# Designing a nanobody against a bacterial sigma factor

The target is a bacterial RNA polymerase sigma factor, a type of protein that directs the polymerase to promoters.

Target sequence: MGERNIDLELVRRVQGGERQAFDVLVLKYQHKVVKLVARYVSDQSEALDITQEAFLKAYRAIGKFRGDSAFYTWLYRIAINTAKNYLVAQSRRPLETDIDQQPPEQVEGPGRQSLRENATPENLLLRDEIETTVFSAIEALPEDLRTAITLRELEGLSYEEIALAMGCPVGTVRSRIFRAREAINNKLEPLLS

The binder is a 126-residue nanobody, numbered sequentially rather than by an antibody scheme.

Starting sequence: DVQLVESGGGLVQAGGSLRVSCAASGRTFSTNTMGWFRQAPGKEREFVAAINLLLGITYYADSVKGRFTISRDSAKNTVYLQMNSLKPEDTAVYYCAAGPPILYSPGSELEDYNYWGQGTQVTVSS

This is the structural model for those sequences.
């Protein structure tokens, strides 16, 4: 709650023309965005480039941010979309001069050929509709549910870390995440049946 | 309800390989996250691997990276764990788990999952 208000004040200052307020938001979120992007690309240099592009896109779009959601939720959606667009562009690029080059293992472990096949533009477009539904469902949640699921899914905090951050028992965190996931799943099921 | 049935456990010598399977029946879980956990005697159940069925992304515990591979057969609603270069410390009951979509986290905590199988014993002798 206090973090959302601090971010919103910084956003309003950026919207009013104070560019230095955006640098504060970059410093606050840069590490978290890099970690999020690294779930899509394993190469550190690529993850940093995508992160920089995501913040540039966020800066350009910040005038459209209305405060209907937490700033970090809005920012993380931009970062995910930037990473997905990067993957689509890579899948279309001809690599004839690098016949012996193969994409490095993007996530983890041997035997992951099916994942390379799943990164086609058509698969990414299908996942884009799912992503849009997920973020819309998260934005529609009551604040306690939205905070818990965001910390778990987007920031990667453990249930105990979330309990500490939210100032509530771990059992409350479990209930909030369960209810959040049920609400999100209810929105997803019609898309996939 | 959803039922998860593990199979393929057994006794194997160190350095050997084994594949365990998890067949899901009842409600379809094409959108869910499936995971493998294991529990050695006297120890707590620990994360091994997970696959997000919607995105196709996989995650592994550090102790099994490079040796274990999680995969799926969507036509059979089955998830596999291929275990290579097995060590005596891999001896455990292996549990299959399923839960709602976990799209952006690795699904490494017990609390992330709602449905559990009965387990299959894997024993690695030296």
């Amino acid at each position: 709650m206090g973090e959302r208000n601090i971010d919103l004040e910084l956003v309003r200052r950026v919207q009013g023309g104070e560019r230095q307020a955006f640098d504060v938001l970059v410093l606050k979120y840069q590490h978290k965005v890099v970690k999020l992007v690294a779930r899509y690309v394993s190469d550190q240099s690529e993850a940093l480039d995508i992160t920089q592009e995501a913040f540039l896109k966020a800066y350009r779009a910040i005038g459209k941010f209305r405060g209907d959601s937490a700033f970090y939720t809005w920012l993380y959606r931009i970062a995910i979309n930037t990473a997905k667009n990067y993957l689509v562009a890579q899948s279309r690029r001809p690599l004839e001069t690098d016949i012996d080059q193969q994409p490095p293992e993007q996530v983890e472990g041997p035997g992951r050929q099916s994942l390379r096949e799943n990164a086609t533009p058509e698969n990414l477009l299908l996942r884009d509709e799912i992503e849009t539904t997920v973020f819309s469902a998260i934005e529609a949640l009551p604040e306690d549910l939205r905070t818990a699921i965001t910390l778990r899914e987007l920031e990667g905090l453990s249930y105990e870390e979330i309990a500490l951050a939210m100032g509530c028992p771990v059992g409350t965190v479990r209930s909030r995440i369960f209810r959040a996931r049920e609400a999100i799943n209810n929105k997803l099921e019609p898309l996939l049946s | 309800d959803v039922q998860l049935v593990e199979s393929g456990g057994g006794l194997v010598q160190a350095g050997g390989s084994l594949r365990v399977s998890c067949a899901a029946s009842g409600r379809t879980f094409s959108t869910n996250t499936m995971g493998w956990f294991r529990q050695a005697p006297g120890k707590e159940r620990e994360f091994v691997a997970a696959i997000n069925l919607l995105l196709g992304i996989t995650y592994y515990a550090d102790s099994v990276k490079g040796r274990f591979t999680i995969s799926r057969d969507s036509a059979k609603n089955t998830v596999y764990l291929q275990m290579n270069s097995l060590k005596p410390e891999d001896t455990a009951v292996y549990y299959c788990a399923a839960g709602p979509p976990i799209l952006y986290s690795p699904g490494s905590e017990l609390e992330d999952y709602n449905y559990w199988g009965q387990g299959t014993q894997v024993t690695v002798s030296s």

The site is largely helical. On the target, it combines hydrophobic side chains, including I130, V134 and L192, with a polar surface formed by R152, E153, Y159, R174 and R181. The nanobody initially meets it with all three binding loops, CDR1, CDR2 and CDR3.

All structures and binding effects here are computed rather than measured, and may be mistaken. Each design is compared with the template, the best design up to that point. Mutations are always in the binder.

## CDR2 and CDR1 against the target helices

The CDR2 mutation L54E is predicted to weaken binding. Leucine rests against target I130 and L192, whereas glutamate only grazes R127 and I130. The binder also moves, and although it picks up contacts elsewhere, its E109 loses a salt bridge to target R152. A charged group is probably a poor substitute for leucine on this nonpolar patch.

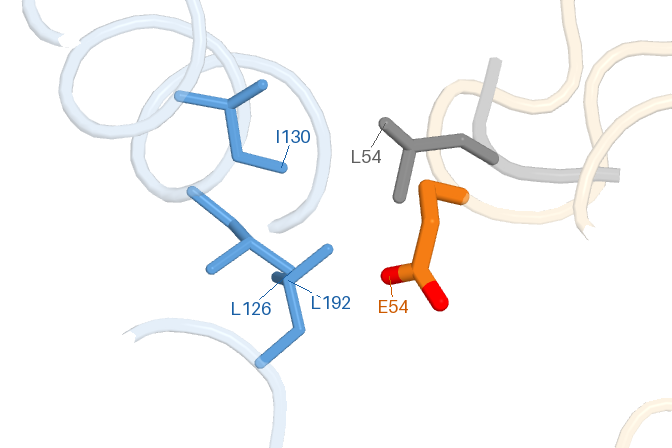
L54E near target L126, I130 and L192, with the old side chain in gray, the new one in orange and target residues in blue. These views use one predicted model apiece and draw its polar contacts as dashes; only those that persist from model to model count as bonds in the text.

Next door, L55M leaves predicted binding essentially unchanged. Leucine lies against target R127, with a backbone hydrogen bond to it, while methionine only brushes K84 and R127. As the binder resettles, its I57 reaches target Y40 and its Y104 bonds to target E131, which may offset the losses. The template keeps leucine.

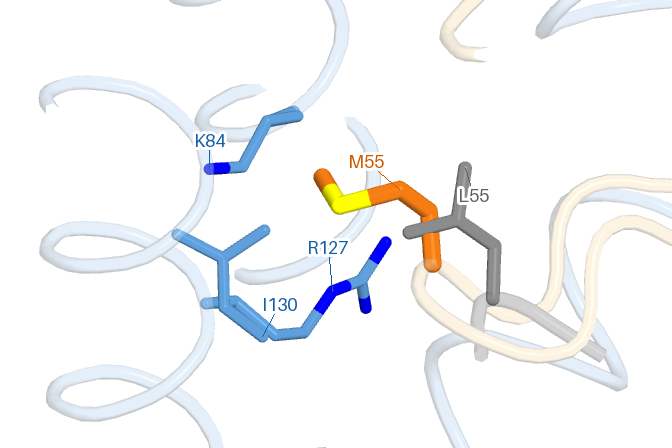
L55M beside target K84, R127 and I130.

With F29N in CDR1, predicted binding is stronger. Phenylalanine has no consistent partner, but asparagine forms a hydrogen bond with target E189, a natural match between an amide donor and a carboxylate. The binder adjusts its position, and its N32 bonds to target N185, while its E109 loses the salt bridge to target R152. The new polar contacts plausibly outweigh the losses, and this design becomes the template.

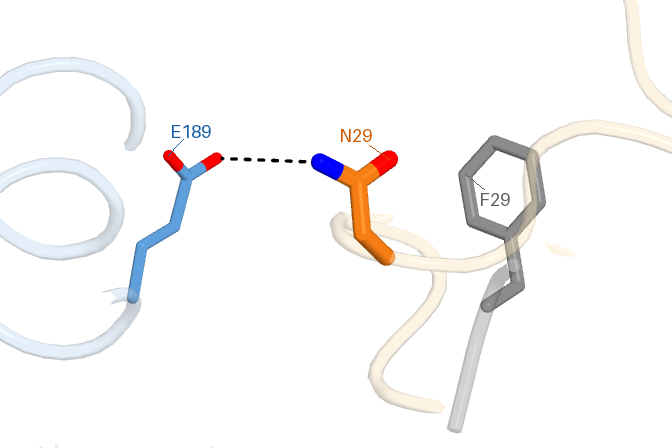
F29N and target E189.

## CDR3 and its neighbors on the charged face

A design combining L55G in CDR2 with E111S and D112S in CDR3 is expected to be a much weaker binder. In the template, L55 touches target R127, I130 and E131, E111 pairs with target R174, and D112 pairs with target R152 and R181. Without these side chains, the binder cannot be placed reliably on the target. Removing acids from an arginine-rich surface is a likely cause, but the three effects cannot be separated.

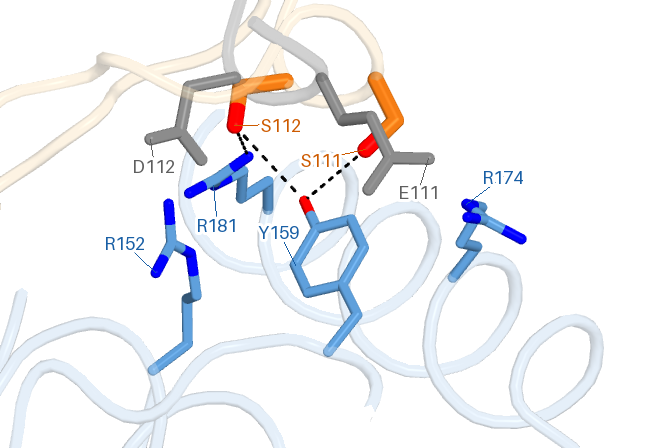
D112S and E111S with target R152, Y159, R174 and R181.

Together, T58S in CDR2 and Y104S and P106E in CDR3 are predicted to diminish binding sharply. T58 had bonded to the backbone of target P110 and G111, and Y104 had nestled among target Y40, I80, E131 and F135. The serines give up these contacts. New interactions, from S104 to the backbone of target E153 and from E106 to target R39 and R152, apparently do not compensate.

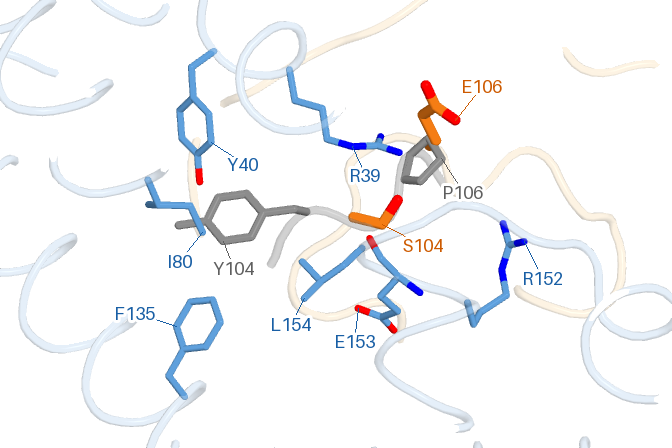
Y104S and P106E among target R39, Y40, I80, F135, R152 and E153.

On its own, Y104S is also inferior by the score, though less severely. Serine makes only glancing contact with target E153 and replaces neither the ring's packing nor its hydrogen bond to target E131. The likely problem is that a well-engaged side chain is removed with nothing gained in return. The milder loss suggests that T58S, P106E or both added to the preceding design's decline.

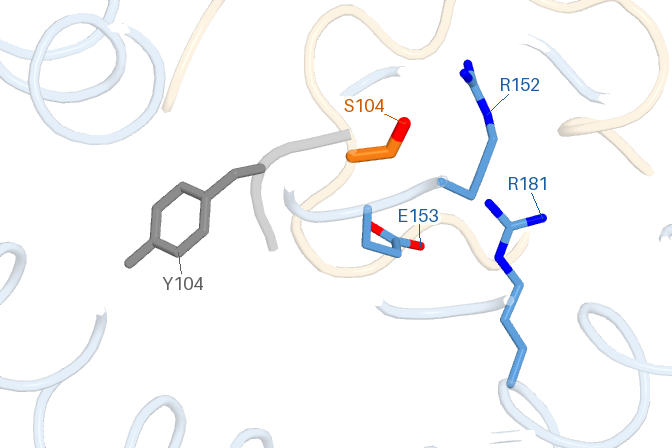
Y104S near target R152, E153 and R181, with the old binder superimposed on the new complex.

The combination of T31V in CDR1 with P100G and E111N in CDR3 is predicted to boost binding. Position 31 has no lasting contact either way, and glycine gives up most of proline's contact with target R181. N111 exchanges the salt bridge to target R174 for a hydrogen bond and adds a backbone hydrogen bond to target Y159. Nearby, binder E109 regains its salt bridge to target R152 and bonds to the backbone of Y159.

The loop seems to sit better on this polar surface, although this design alone cannot show which mutation is responsible. All three enter the template.

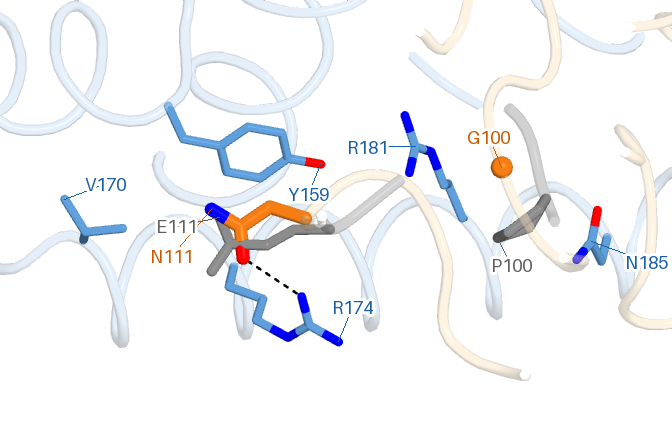
E111N and P100G with target Y159, V170, R174, R181 and N185.

Predicted binding is far weaker when G100A, Y104R and S105N are made together in CDR3. Alanine, like glycine, hardly reaches target R181. R104 forms a salt bridge with target E131 but loses tyrosine's packing against Y40 and I80, and N105 bonds to target R152 and E153. The binder is displaced, and its N114 leaves target F178. No single mutation can be blamed, but new polar contacts clearly do not guarantee a better prediction.

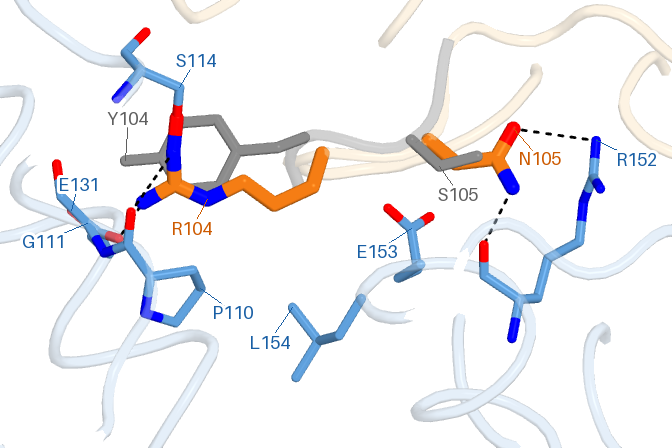
Y104R and S105N near target E131, R152, E153 and L154.

E109I, also in CDR3, is predicted to weaken binding greatly. Glutamate fits against target R152, S158 and Y159, forming a salt bridge with the arginine and a hydrogen bond with the tyrosine's backbone. Isoleucine can make neither bond with its side chain and scarcely meets those residues. This position appears to need a polar group, with a carboxylate well suited to it.

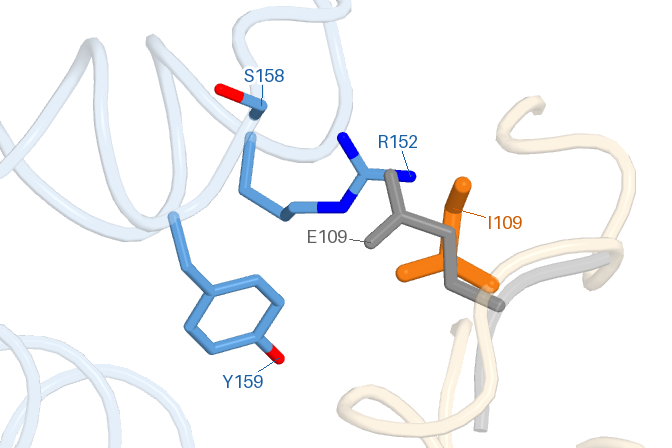
E109I beside target R152, S158 and Y159.

## The hydrophobic patch and the adjoining polar surface

Back in CDR2, L54V makes no appreciable difference to predicted binding, and the template retains leucine. Valine keeps the contact with target L192 and also touches I130. Set beside the glutamate result, this suggests that nonpolar character matters more at position 54 than exact size.

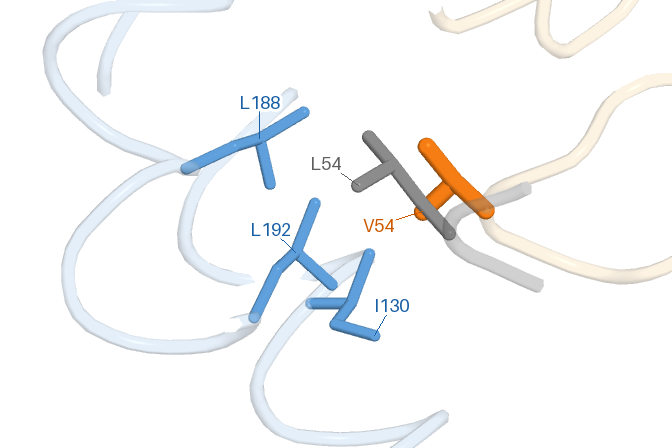
L54V with target I130, L188 and L192.

Reverting a CDR3 position with N111E gives a design that is far inferior by the score. Glutamate restores the salt bridge to target R174, but the backbone hydrogen bond to target Y159 disappears. Farther away, binder N29 loses its bond to target E189, and binder N114 leaves target F178. This single reversal supports a real contribution from asparagine in the current template, perhaps because it seats the loop better than the longer, charged side chain.

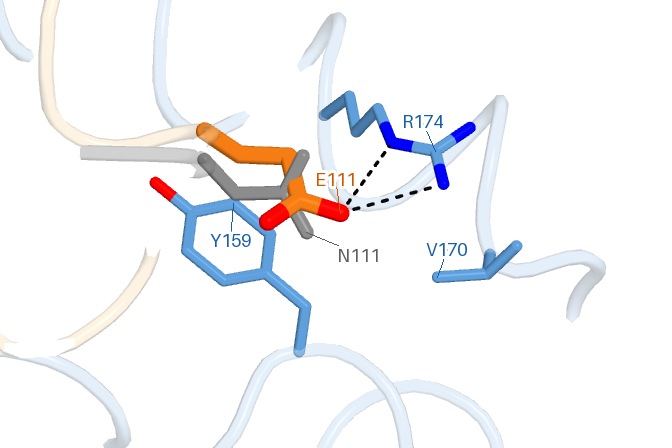
N111E with target Y159, V170 and R174.

P101E in CDR3 is expected to make a much weaker binder. Both proline and glutamate sit at the very limit of contact with target E153 and R181, so the contacts do not explain the loss. Proline may help hold the loop's shape, or an acid may be unwelcome near target E153.

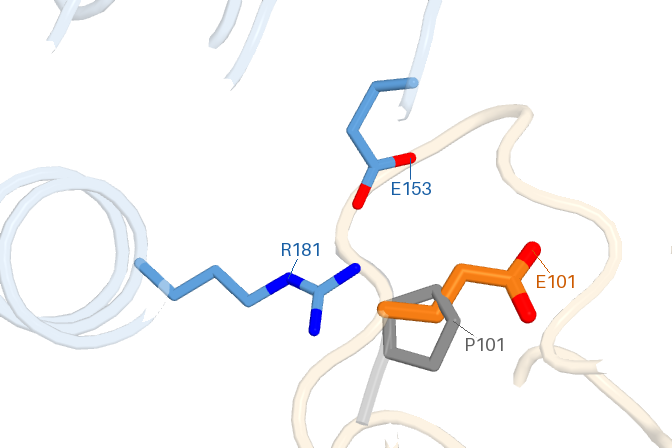
P101E near target E153 and R181.

Predicted binding holds steady with the CDR3 mutation L103F. Phenylalanine preserves leucine's contact with target V134 and its backbone hydrogen bond to target E153, and it extends to I130 and L188. The patch evidently has room for a ring, but the wider contact brings no clear benefit, so leucine stays.

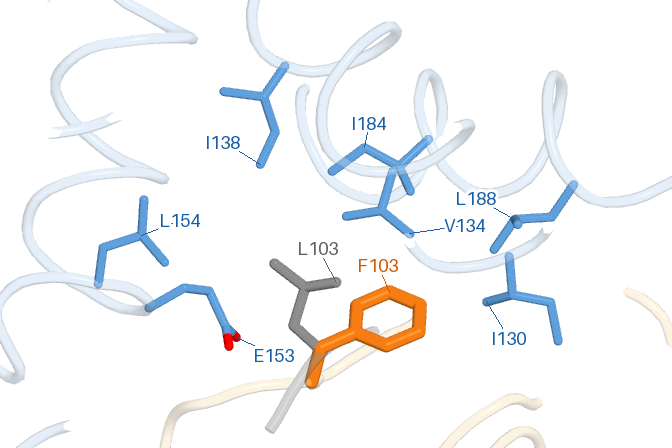
L103F among target I130, V134, I138, E153, L154, I184 and L188.

Farther along CDR3, D112L is predicted to diminish binding drastically. Aspartate bridges target R152 and R181 and forms a hydrogen bond with target Y159. With leucine, no dependable binding arrangement emerges, just as in the earlier design containing D112S. Here the mutation stands alone, which points to the carboxylate as an anchor between the arginines.

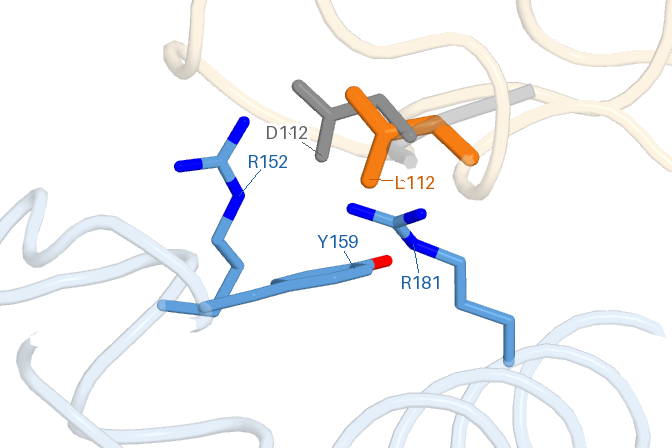
D112L with target R152, Y159 and R181.

The CDR3 mutation Y104D is predicted to strengthen binding. Aspartate gives up tyrosine's contacts with target Y40, I80 and E131 and instead forms a salt bridge with R116 in a target loop. The binder reorients, bringing its P101 against target E153. This design becomes the template.

Serine at this position also shed the ring, in an earlier template, but found no comparable partner. The advantage therefore probably comes from aspartate's charge and the accompanying adjustment, rather than from small size alone.

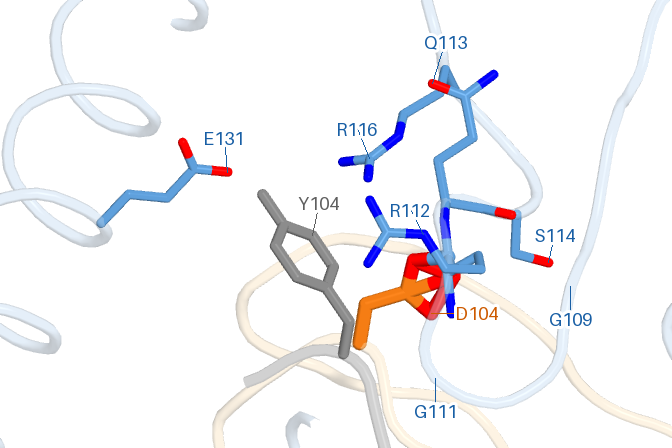
Y104D with target R112, Q113, S114, R116 and E131.

## Positions across the three loops

G56S in CDR2 neither strengthens nor weakens predicted binding noticeably. Glycine only skims target L115, and serine finds no regular partner as the binder moves. The added hydroxyl seems to have nothing to do, and it is not carried forward.

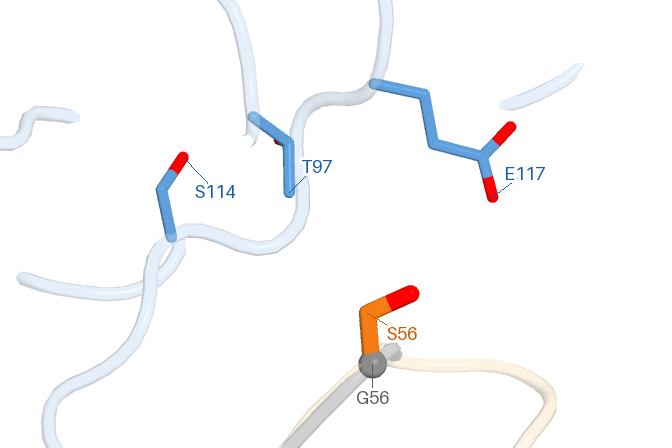
G56S near target T97, S114 and E117, with the old binder superimposed on the new complex.

In CDR3, L110P is about level with the template by the score. Neither residue makes sustained contact with the target, although the binder repositions and its S30 meets target N185. Proline appears tolerable even between the closely engaged binder residues E109 and N111, but leucine is kept.

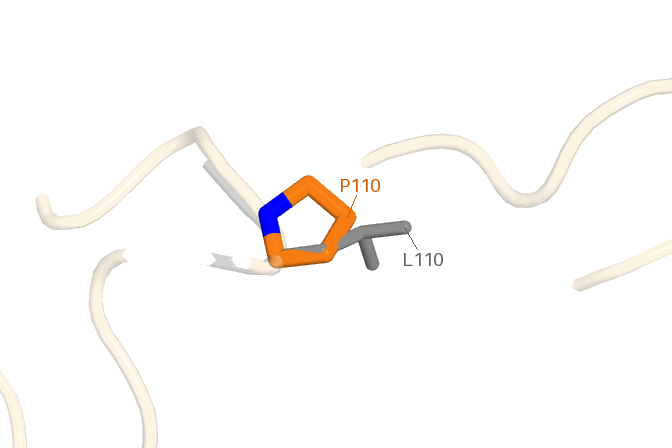
L110P, with no target residue close enough to be drawn.

The CDR1 mutation T33S is expected to bind about as well as the template. The binder's placement changes, but neither threonine nor serine engages the target consistently, so losing a methyl group probably costs little. Threonine remains.

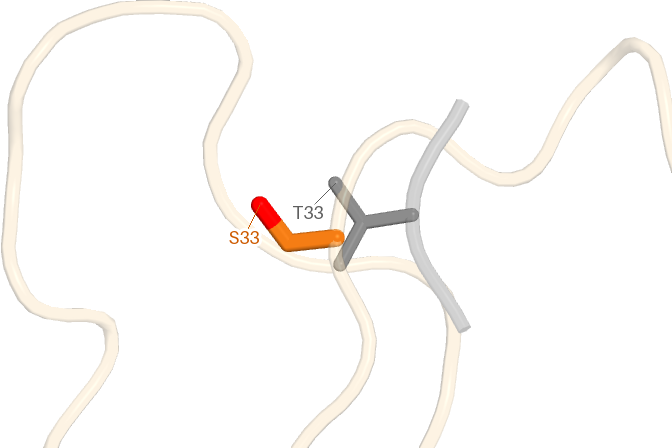
T33S, with no target residue near enough to appear.

## What this target wants from a binder

The best design carries F29N, T31V, P100G, Y104D and E111N. Its predicted binding is far stronger than that of the starting nanobody, and its interface is modelled with confidence.

Final sequence: DVQLVESGGGLVQAGGSLRVSCAASGRTNSVNTMGWFRQAPGKEREFVAAINLLLGITYYADSVKGRFTISRDSAKNTVYLQMNSLKPEDTAVYYCAAGGPILDSPGSELNDYNYWGQGTQVTVSS

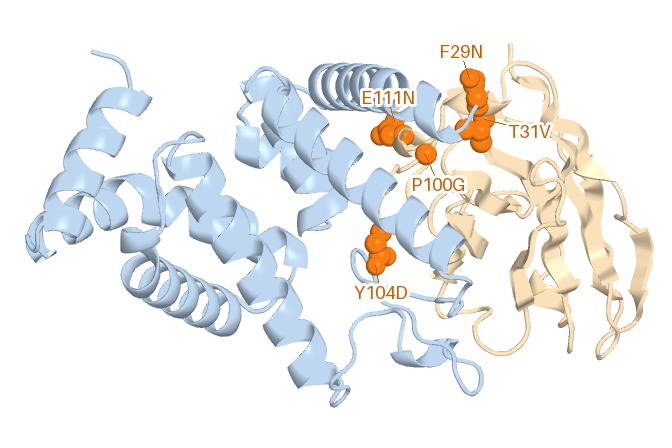
The whole final complex, with the target in pale blue, the binder in pale orange and side chains that differ from the start as orange spheres.

The predictions favor a CDR3 that places acids against particular target arginines: D112 between R152 and R181, E109 against R152 and the backbone of Y159, and D104 against R116. At binder position 111 they prefer neutral asparagine, bonded to target Y159 and R174. Proline is favored over glutamate at binder position 101.

Hydrophobic contacts support this polar core. Binder I102 and L103 cover the patch around target V134 while their backbones bond to target E153, and binder L54 rests on target L192. Valine serves about as well at position 54, as does phenylalanine at 103. In CDR1, the predictions favor N29 facing target E189, accompanied by N32 facing target N185. The substitutions tried at binder positions 33, 55, 56 and 110 make little difference individually.

The changes to avoid, according to the predictions, are hydrophobic replacements at 109 or 112, serine at 104, and glutamate at 54, 101 or 111. Despite the target's many arginines, added negative charge is favored only where it finds a partner and leaves the rest of the interface well seated.